# Shaping an antibody against a DUF2757 domain-containing protein

A lone tryptophan, set in a loop beside a cysteine, was the landmark of the site on this DUF2757 domain-containing protein from Actinomycetota. The binder was an antibody Fv. All structures and outcomes described here came from computation, and none was measured.

Target sequence: MNETIRYRCNACGNLTRFDVVRFQRTTEFHHFTTAGKLNVEDQKVLEESIESVACRWCESGVDVVEMRQ

Starting design: VH: EVQLLESGGGLVQPGGSLRLSCAASGFTISDYPMSWVRQAPGKGLEWVSSILRKTGRTYYADSVKGRFTISRDNSKNTLYLQMNSLRAEDTAVYYCARHIVSSSDPDSQPVVWGQGTTVTVSS VL: QAVLTQPASLSASPGASASLTCTLRSGFNVAIYFIYWYQQKPGSPPQYLLRYNSDSLKQQGSGVPSRFSGSKDASANAGILLISGLQSEDEADYYCMIYLDDALVFGGGTKLTVL

Folding the sequences together gives this model.
């Protein structure tokens, strides 16, 4: 089952509004048509991580915690 | 000492306009989320609008959307509420409020309130 | 339907305790919210008292006596402001508040009378 990551801002109490910066490293095969149009094929995510999570109200991640559920 | 001083309230006719000011001292206004909260005579507290510290993103209660505009002038350290198309139900004391952004803030006051300014919308 | 519901009034004797409730509407779980509490005396702005999420995640306002405390009643889906050792200056209006999405949501307030 999909797990839902829940956040809480311990500064203000915000539970619903967070800005997430995510890193992804992918590999792609680029296939150009003879007319020069790019088709992106075989896209795979090699790495994925969350770089930061900020409370939208405070505009800061200092007090953001994950709620374990 | 952190202080908030509202001004600009008064008597205005329905359909009229009024601009409220909230002068901040003891802190830089652009470092904190700021809000307007109102209280009609004999009634409870009602949130009106907020402005975020970094982006300046704004939010409004449904009751005031399209009629009120929150803004700030960082060079004057002042928060504003432009109120247009005023109605009788907008009659209230209007408070400005400063909100906490860190749980480790040494002031330990998550919200600091101003004194309030009174707006009366009457024919 | 109001998100936060408070009784309109409550009376208690000096020296006794008063338990002020702030009930969340069905569909909200009190267990996950910070419940903020404010006191307001006539002619004055509201003043912050405390906020409560759990016994390990709470904050008392500066200068607020320890006889003011927060808790929750999960079965009632309610935040609780407990005032013990009631004094005459505790007679006031009391509001609860939560941050909800991009807004602040207040309860309707409780007028506490100390008789």
């Amino acid at each position: 089952m999909n797990e839902t990551i829940r956040y809480r801002c311990n500064a203000c109490g915000n539970l619903t509004r967070f800005d997430v910066v995510r890193f992804q490293r992918t590999t792609e095969f680029h296939h150009f048509t003879t007319a020069g149009k790019l088709n992106v094929e075989d896209q795979k995510v090699l790495e994925e991580s969350i770089e930061s999570v900020a409370c939208r109200w405070c505009e800061s991640g200092v007090d953001v915690v994950e709620m374990r559920q | 000492e952190v202080q908030l001083l509202e001004s600009g309230g008064g008597l205005v006719q329905p359909g009229g306009s009024l601009r409220l000011s909230c002068a901040a001292s003891g802190f830089t206004i652009s470092d904190y989320p700021m809000s307007w909260v109102r209280q009609a005579p004999g009634k409870g507290l009602e949130w009106v609008s907020s402005i975020l510290r970094k982006t300046g993103r704004t939010y409004y209660a449904d009751s005031v959307k399209g009629r009120f505009t929150i803004s700030r002038d960082n060079s004057k350290n002042t928060l504003y509420l432009q109120m247009n198309s005023l109605r009788a139900e907008d009659t209230a004391v209007y408070y400005c409020a400063r909100h906490i952004v860190s749980s480790s803030d040494p002031d330990s006051q998550p919200v600091v309130w101003g004194q309030g300014t009174t707006v009366t919308v009457s024919s | 339907q109001a998100v936060l519901t408070q009784p309109a009034s409550l009376s208690a004797s000096p020296g006794a305790s008063a338990s002020l409730t702030c009930t969340l509407r069905s569909g909200f779980n009190v267990a996950i919210y910070f419940i903020y509490w404010y006191q307001q005396k006539p002619g004055s702005p509201p003043q912050y008292l405390l906020r409560y999420n759990s016994d390990s995640l709470k904050q008392q306002g500066s200068g607020v006596p320890s006889r003011f405390s927060g808790s929750k009643d999960a079965s009632a889906n309610a935040g609780i402001l407990l005032i013990s050792g009631l004094q005459s200056e505790d007679e006031a209006d009391y509001y609860c508040m939560i941050y909800l999405d991009d807004a602040l949501v207040f309860g309707g307030g409780t007028k506490l009378t100390v008789l």

Antibody residues carry H: for the heavy chain or L: for the light chain, and target residues have no prefix. Numbering is sequential along each chain.

In the starting model, Trp57 was surrounded by H:Pro33, H:Ser50, H:Leu52, H:His99, L:Tyr99 and L:Leu104. CDR-H2 made hydrogen bonds to nearby Glu59, while the light chain lay along the target loop from Asn10 to Arg17. Each variant was compared with the working design, meaning the best one up to that point.

## 1. L:Asn53→Glu

In the presence of L:Asn53→Glu, in CDR-L2, predicted binding was enhanced. The asparagine had only grazed Arg8, on a target strand, whereas the glutamate lay against it and formed a salt bridge. Added reach and a complementary charge probably explained the gain. L:Ile32 also picked up contact with Met67, and the mutation entered the working design.

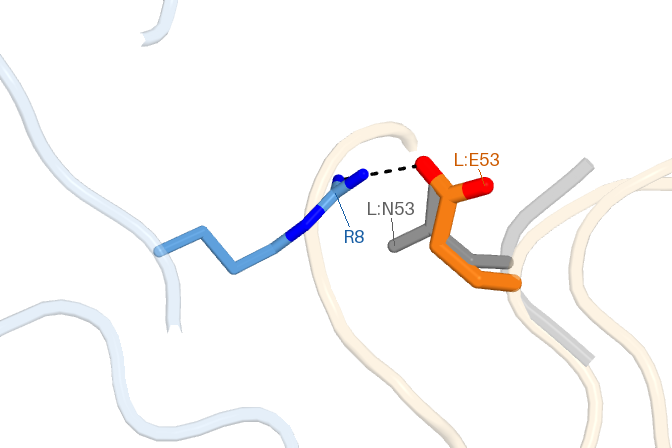
L:Asn53→Glu beside Arg8, with the old side chain in gray, the new one in orange and the target in blue. Dashes in these pictures mark polar contacts in a single prediction; the text counts only contacts that most of the models share.

## 2. H:Thr55→Ser

The computed verdict on H:Thr55→Ser, in CDR-H2, was inconsequential. Serine kept the backbone and side-chain hydrogen bonds to Glu59 but lost threonine's packing against it, suggesting that the methyl group contributed little. The working design kept threonine.

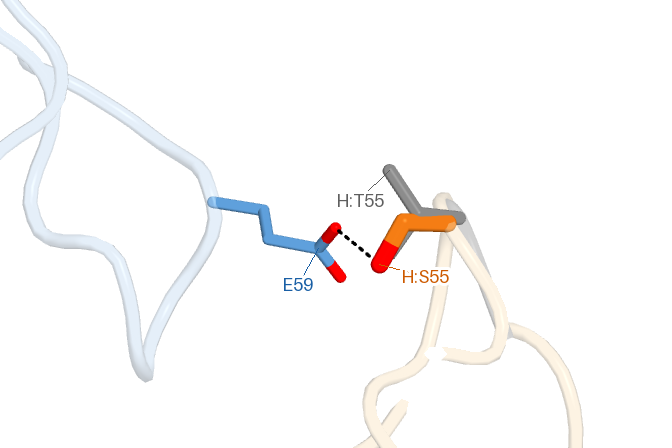
H:Thr55→Ser beside the target's Glu59.

## 3. H:Ser102→Arg

Predicted binding by the H:Ser102→Arg variant resembled that of the working design. This CDR-H3 serine had only brushed Ala11 and Asp63. Arginine reached Val62, but H:Ile100 lost contact with Cys12, so gain and loss may have cancelled. The mutation was not kept.

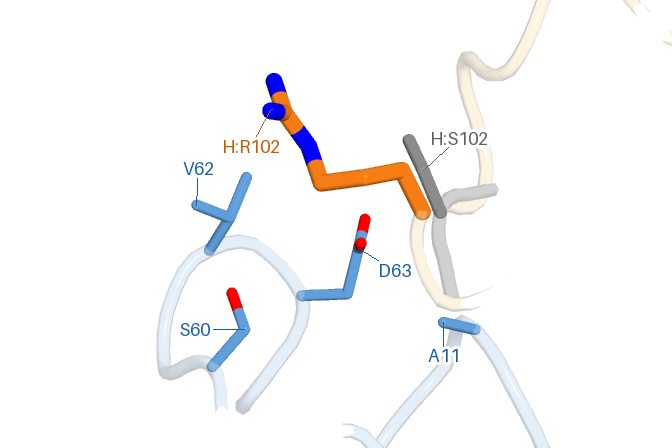
H:Ser102→Arg with Ala11, Ser60, Val62 and Asp63.

## 4. L:Asp101→Ser

With L:Asp101→Ser in CDR-L3, modelled binding appeared diminished. The aspartate had hydrogen-bonded to Thr16 and rested against Arg17 in a salt bridge. Serine, shorter and uncharged, retained only the backbone hydrogen bond to Thr16, which pointed to the carboxylate as the useful feature. Aspartate stayed.

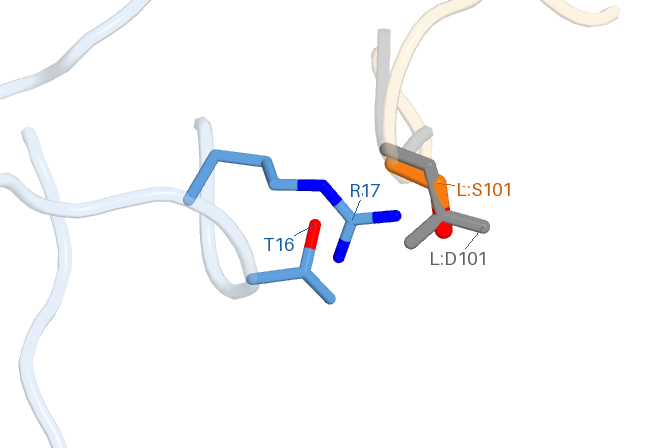
L:Asp101→Ser with Thr16 and Arg17.

## 5. H:Thr55→Arg

The H:Thr55→Arg variant was predicted to be detrimental. Arginine found a salt bridge with Asp19 and kept the backbone hydrogen bond to Glu59, but gave up threonine's side-chain hydrogen bond and packing there. H:Leu52 lost contact with Glu59 too. Since serine had been tolerated, a small hydroxyl-bearing residue seemed worth more here than the new charge pair. The variant was dropped.

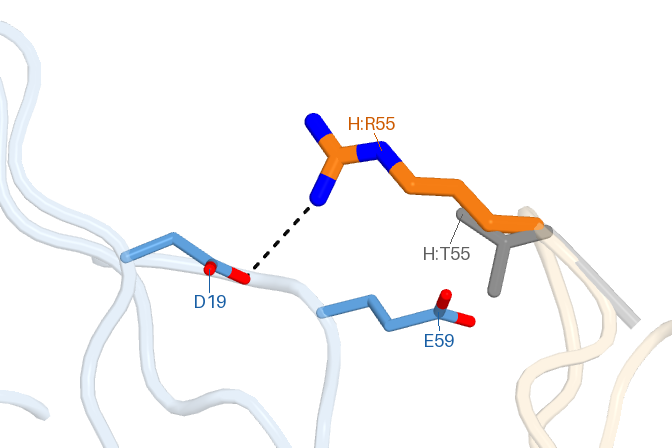
H:Thr55→Arg with Asp19 and Glu59.

## 6. H:Leu52→Tyr

Computed binding by the H:Leu52→Tyr variant trailed that of the working design. From CDR-H2, leucine had touched Arg56, Trp57 and Glu59. Tyrosine kept Arg56 and Trp57 but lost Glu59, perhaps because a flat ring fitted this loop less well than a compact, branched chain. A new backbone hydrogen bond from L:Asp101 to Trp57 did not compensate, and leucine remained.

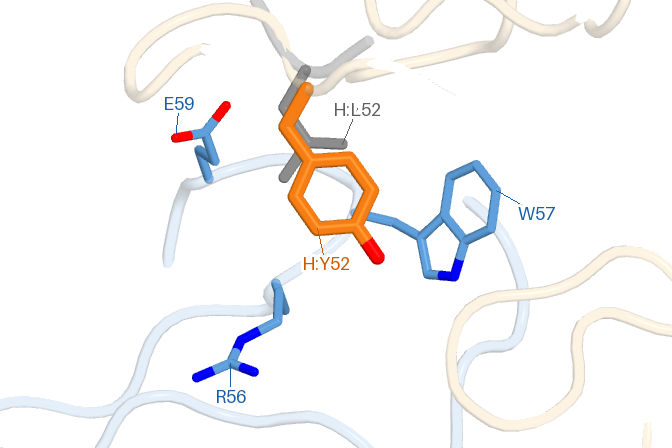
H:Leu52→Tyr with Arg56, Trp57 and Glu59.

## 7. L:Arg51→Trp

In the presence of the framework mutation L:Arg51→Trp, predicted binding appeared unaffected. Arginine's hydrogen bond to the Ala11 backbone gave way to a glancing contact with Asn10, while L:Phe34 gained contact with Cys12. Either that bond mattered little or the new packing offset its loss. The working design was unchanged.

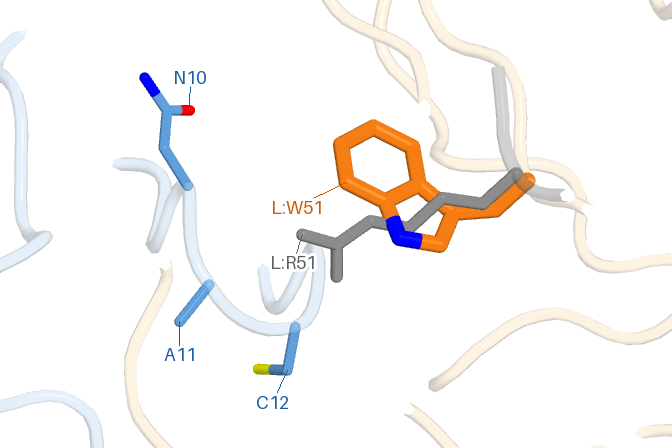
L:Arg51→Trp with Asn10, Ala11 and Cys12.

## 8. L:Phe34→Arg

The computed verdict on L:Phe34→Arg, in CDR-L1, was strongly detrimental. Phenylalanine had rested against Arg8, Asn10 and Gly13. The variant could not be placed reliably, so no new contacts were available to explain the result. One possibility was that a flexible positive side chain near Arg8 replaced nonpolar packing with repulsion. It was discarded.

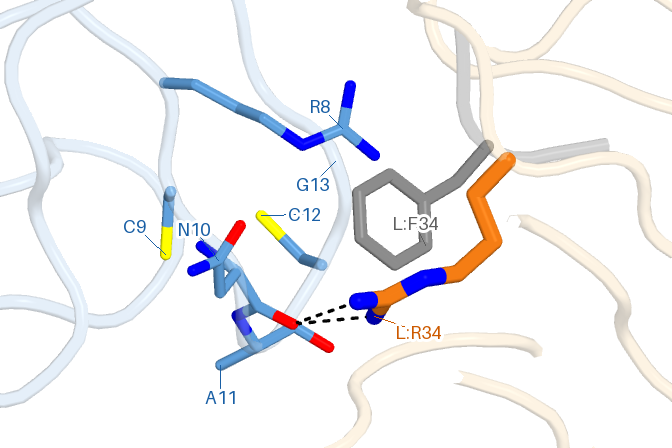
L:Phe34→Arg with the target stretch from Arg8 to Gly13.

## 9. L:Tyr33→Gln

Predicted binding by the L:Tyr33→Gln variant surpassed that of the working design. This CDR-L1 tyrosine had leaned on Leu15, whereas glutamine only skimmed Gly13 and Leu15. The contacts did not explain the improvement, though they suggested that the aromatic ring was dispensable. Glutamine was carried forward alongside L:Glu53.

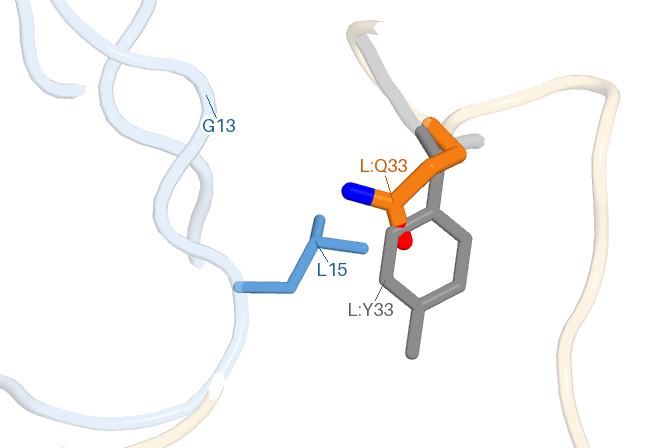
L:Tyr33→Gln with Gly13 and Leu15.

## 10. H:Thr55→Ser

With H:Thr55→Ser placed in the updated working design, modelled binding appeared unaffected. As before, the hydrogen bonds to Glu59 survived and only the packing disappeared, consistent with the hydroxyl doing the useful work. The variant was not adopted.

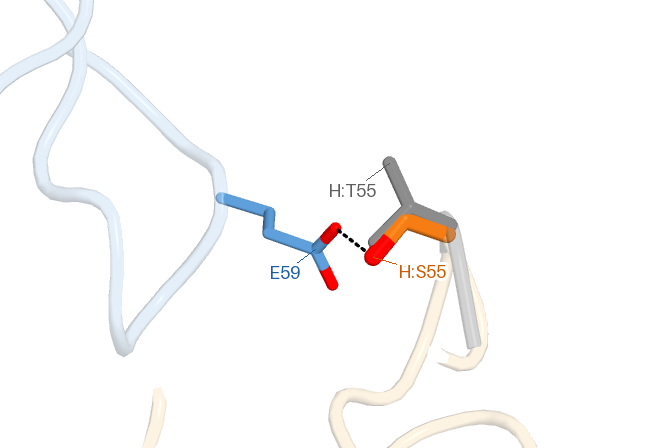
H:Thr55→Ser next to Glu59.

## 11. H:Ser50→Ala, H:Thr55→Ser and L:Phe34→Leu

The variant combining H:Ser50→Ala, H:Thr55→Ser and L:Phe34→Leu was predicted to be beneficial. In CDR-H2, H:Ala50 touched Trp57 as serine had, and H:Ser55 kept the hydrogen bonds to Glu59 without threonine's packing. L:Leu34 held on to Gly13 but exchanged Arg8 and Asn10 for Cys12. Around Trp57, H:Tyr59 came into contact as H:Pro33 and L:Leu104 dropped away, and L:Asp102 settled against Arg17.

Alanine may have offered the tryptophan a less polar neighbour, and leucine may have fitted the Cys12 loop more closely. The serine substitution had been neutral alone, but the other mutations were never separated, so neither could take the credit. All three entered the working design.

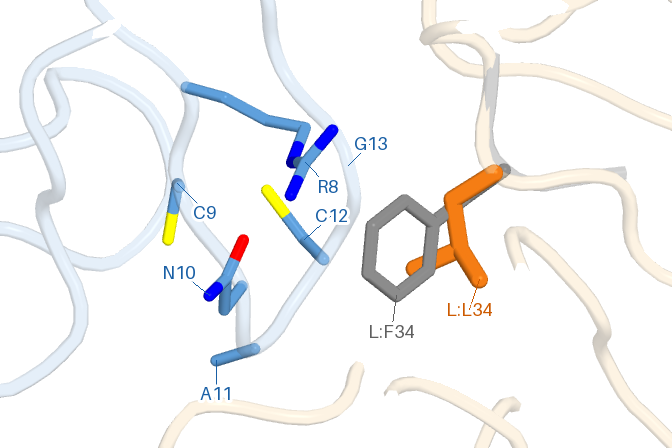
L:Phe34→Leu with the target stretch from Arg8 to Gly13.

## 12. H:Arg53→Tyr, H:Ile100→Met and L:Gln33→Leu

Computed binding by the variant carrying H:Arg53→Tyr, H:Ile100→Met and L:Gln33→Leu trailed that of the working design. In CDR-H2, arginine's side chain had hydrogen-bonded to the backbones of Cys58 and Glu59. Tyrosine's reached only Cys58, although its own backbone still bonded to Glu59. In CDR-H3, isoleucine's packing against Ala11 and Cys12 dwindled to methionine's faint touch on Ala11. L:Leu33 restored contact with Leu15.

The heavy-chain losses offered a plausible cause, but the light-chain change could not be cleared, since loosening that Leu15 contact had earlier accompanied an improvement. None was kept.

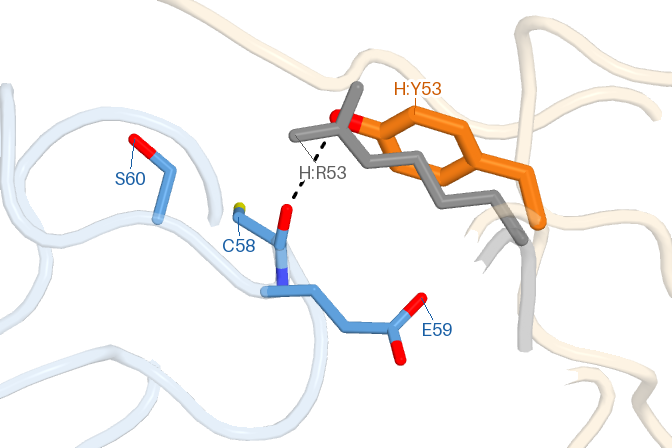
H:Arg53→Tyr with Cys58, Glu59 and Ser60.

## 13. H:Ser103→Leu

In the presence of H:Ser103→Leu, in CDR-H3, predicted binding appeared unaffected. Leucine preserved the contact with Ala11 and the backbone hydrogen bond to Asp63. It replaced the hydroxyl's bond to Asp63 with packing against Asn10 and Asp63, apparently an even trade. Serine stayed.

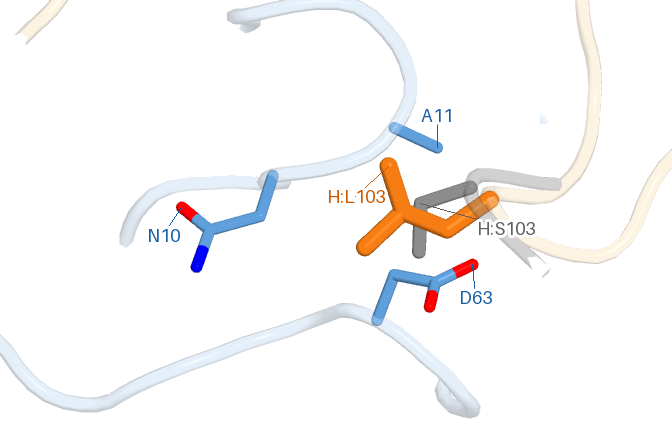
H:Ser103→Leu with Asn10, Ala11 and Asp63.

## 14. H:Ser102→Arg

On the newer working design, the computed verdict on H:Ser102→Arg was inconsequential. Arginine again exchanged marginal contacts with Ala11 and Asp63 for packing against Val62, this time with no loss elsewhere. That suggested the Val62 contact was simply worth little. The mutation was left out.

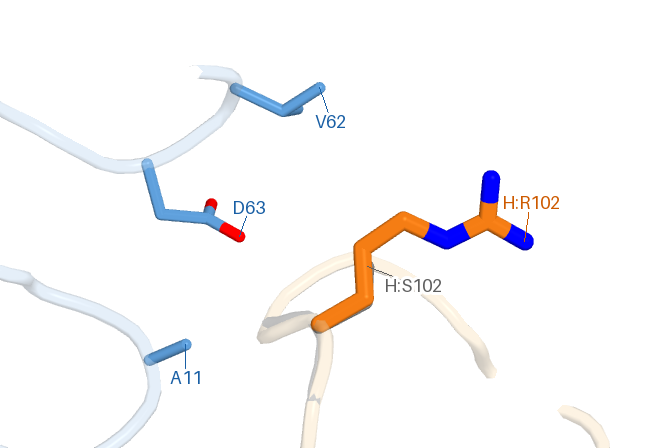
H:Ser102→Arg with Ala11, Val62 and Asp63.

## 15. L:Asp102→Arg

Predicted binding by the L:Asp102→Arg variant fell far behind that of the working design. This CDR-L3 aspartate had lain against Arg17 in a salt bridge, and the mutation put a positive charge there instead. H:Leu52 also lost Arg56, H:Tyr59 lost Trp57, and L:Ile32 lost a backbone hydrogen bond to Arg8. Repulsion at one spot seemed to have unsettled both chains, and the variant was rejected.

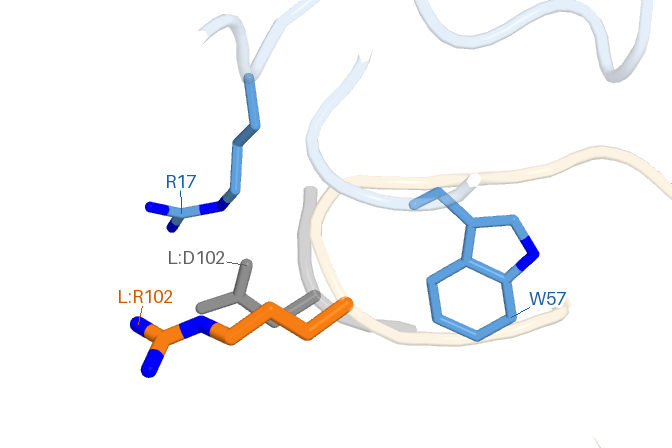
L:Asp102→Arg with Arg17 and Trp57.

## 16. H:Asp31→Ser

With H:Asp31→Ser in CDR-H1, modelled binding appeared unaffected. Neither residue made lasting contact with the target, probably why this charge could be removed freely. H:Arg53 lost its hydrogen bond to the Glu59 backbone without evident cost, hinting that the same loss was not enough to explain variant 12. The working design was unchanged.

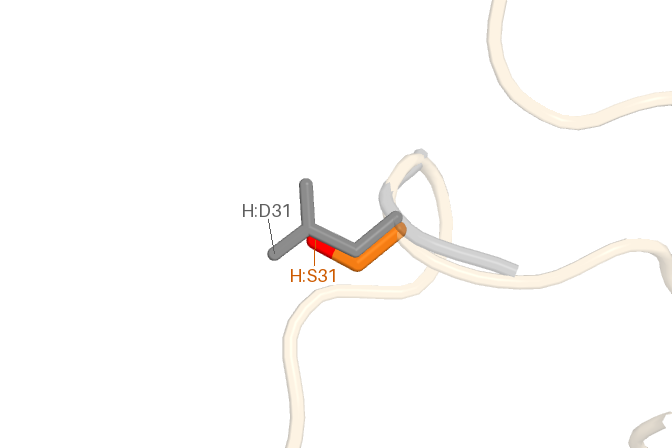
H:Asp31→Ser, with no target residue near enough to be drawn.

## 17. L:Asp101→Ser

Repeated on the current working design, L:Asp101→Ser was predicted to be strongly detrimental. Aspartate had supplied a hydrogen bond to Thr16, packing and a salt bridge with Arg17, and a backbone hydrogen bond to Trp57. Serine offered only a backbone bond to Thr16.

Elsewhere, H:Pro33 and L:Leu104 returned to Trp57 and H:Val101 met Cys58, while H:Tyr59 left Trp57 and H:Ile100 left Cys12. The penalty may have exceeded that in variant 4 because the aspartate now linked both target loops. It was retained.

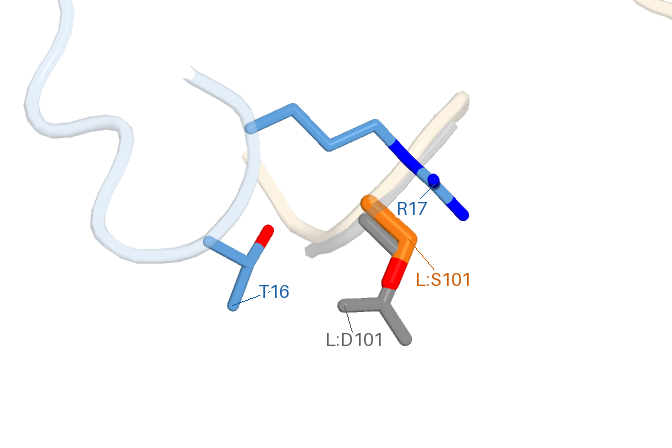
L:Asp101→Ser beside Thr16 and Arg17.

## 18. H:Leu52→Tyr, H:Arg57→Thr and L:Asp101→Glu

Computed binding by the variant with H:Leu52→Tyr, H:Arg57→Thr and L:Asp101→Glu trailed that of the working design by a wide margin. H:Tyr52 again lost Glu59. In CDR-H2, H:Thr57 removed a like-charge pairing with Arg56, along with the packing there. L:Glu101 made only backbone hydrogen bonds, to Thr16 and Trp57, and no longer engaged Arg17. H:Pro33 and L:Leu104 replaced H:Tyr59 at Trp57, and H:Val101 touched Cys58.

Glutamate's extra methylene may have misplaced an otherwise suitable charge. However, the tyrosine had been unfavorable alone, and the penalty could not be divided among the mutations. None was carried forward.

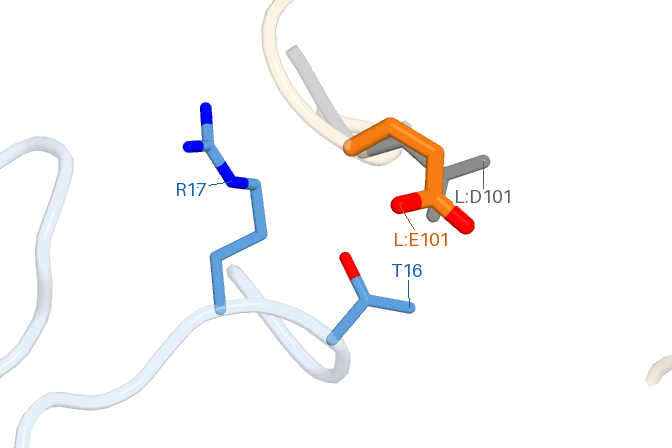
L:Asp101→Glu with Thr16 and Arg17.

## The resulting design

Variant 11 was the best overall, carrying H:Ser50→Ala, H:Thr55→Ser, L:Tyr33→Gln, L:Phe34→Leu and L:Asn53→Glu. Its predicted binding was far better than that of the starting design, and its interface was modelled with moderate confidence.

Final design: VH: EVQLLESGGGLVQPGGSLRLSCAASGFTISDYPMSWVRQAPGKGLEWVSAILRKSGRTYYADSVKGRFTISRDNSKNTLYLQMNSLRAEDTAVYYCARHIVSSSDPDSQPVVWGQGTTVTVSS VL: QAVLTQPASLSASPGASASLTCTLRSGFNVAIQLIYWYQQKPGSPPQYLLRYESDSLKQQGSGVPSRFSGSKDASANAGILLISGLQSEDEADYYCMIYLDDALVFGGGTKLTVL

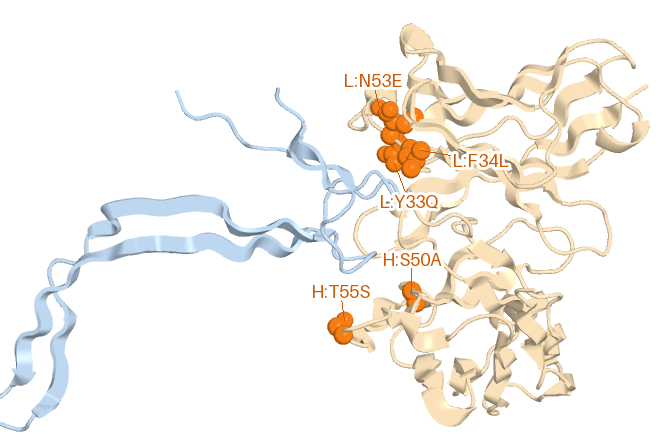
The whole final complex, with the target in pale blue, the binder in pale orange and the side chains that differ from the start as orange spheres.

## What the target wanted from a binder

The predictions most clearly favored acidic side chains facing Arg8 and Arg17: L:Glu53 for the former, and L:Asp101 and L:Asp102 for the latter. Length seemed to matter as well as charge, since glutamate at L:101 missed the salt bridge in the one combination tried.

Around Trp57, the favored design offered compact nonpolar residues, H:Ala50 and H:Leu52, together with the rings of H:Tyr59, H:His99 and L:Tyr99. Glu59 was best served by the CDR-H2 backbone and a small hydroxyl-bearing residue at H:55, either serine or threonine. Along the Cys12 loop, the predictions favored designs with hydrophobic residues at L:34 and H:100, and preferred glutamine to tyrosine at L:33. H:Ala50 and L:Leu34 were supported only as part of a combination.

The substitutions tried at H:31, H:102, H:103 and L:51 made little predicted difference. The changes to avoid, by these predictions, were arginine at L:34 or L:102, loss of the aspartate at L:101, and bulky replacements at H:52 or H:55 that loosened the hold on Glu59.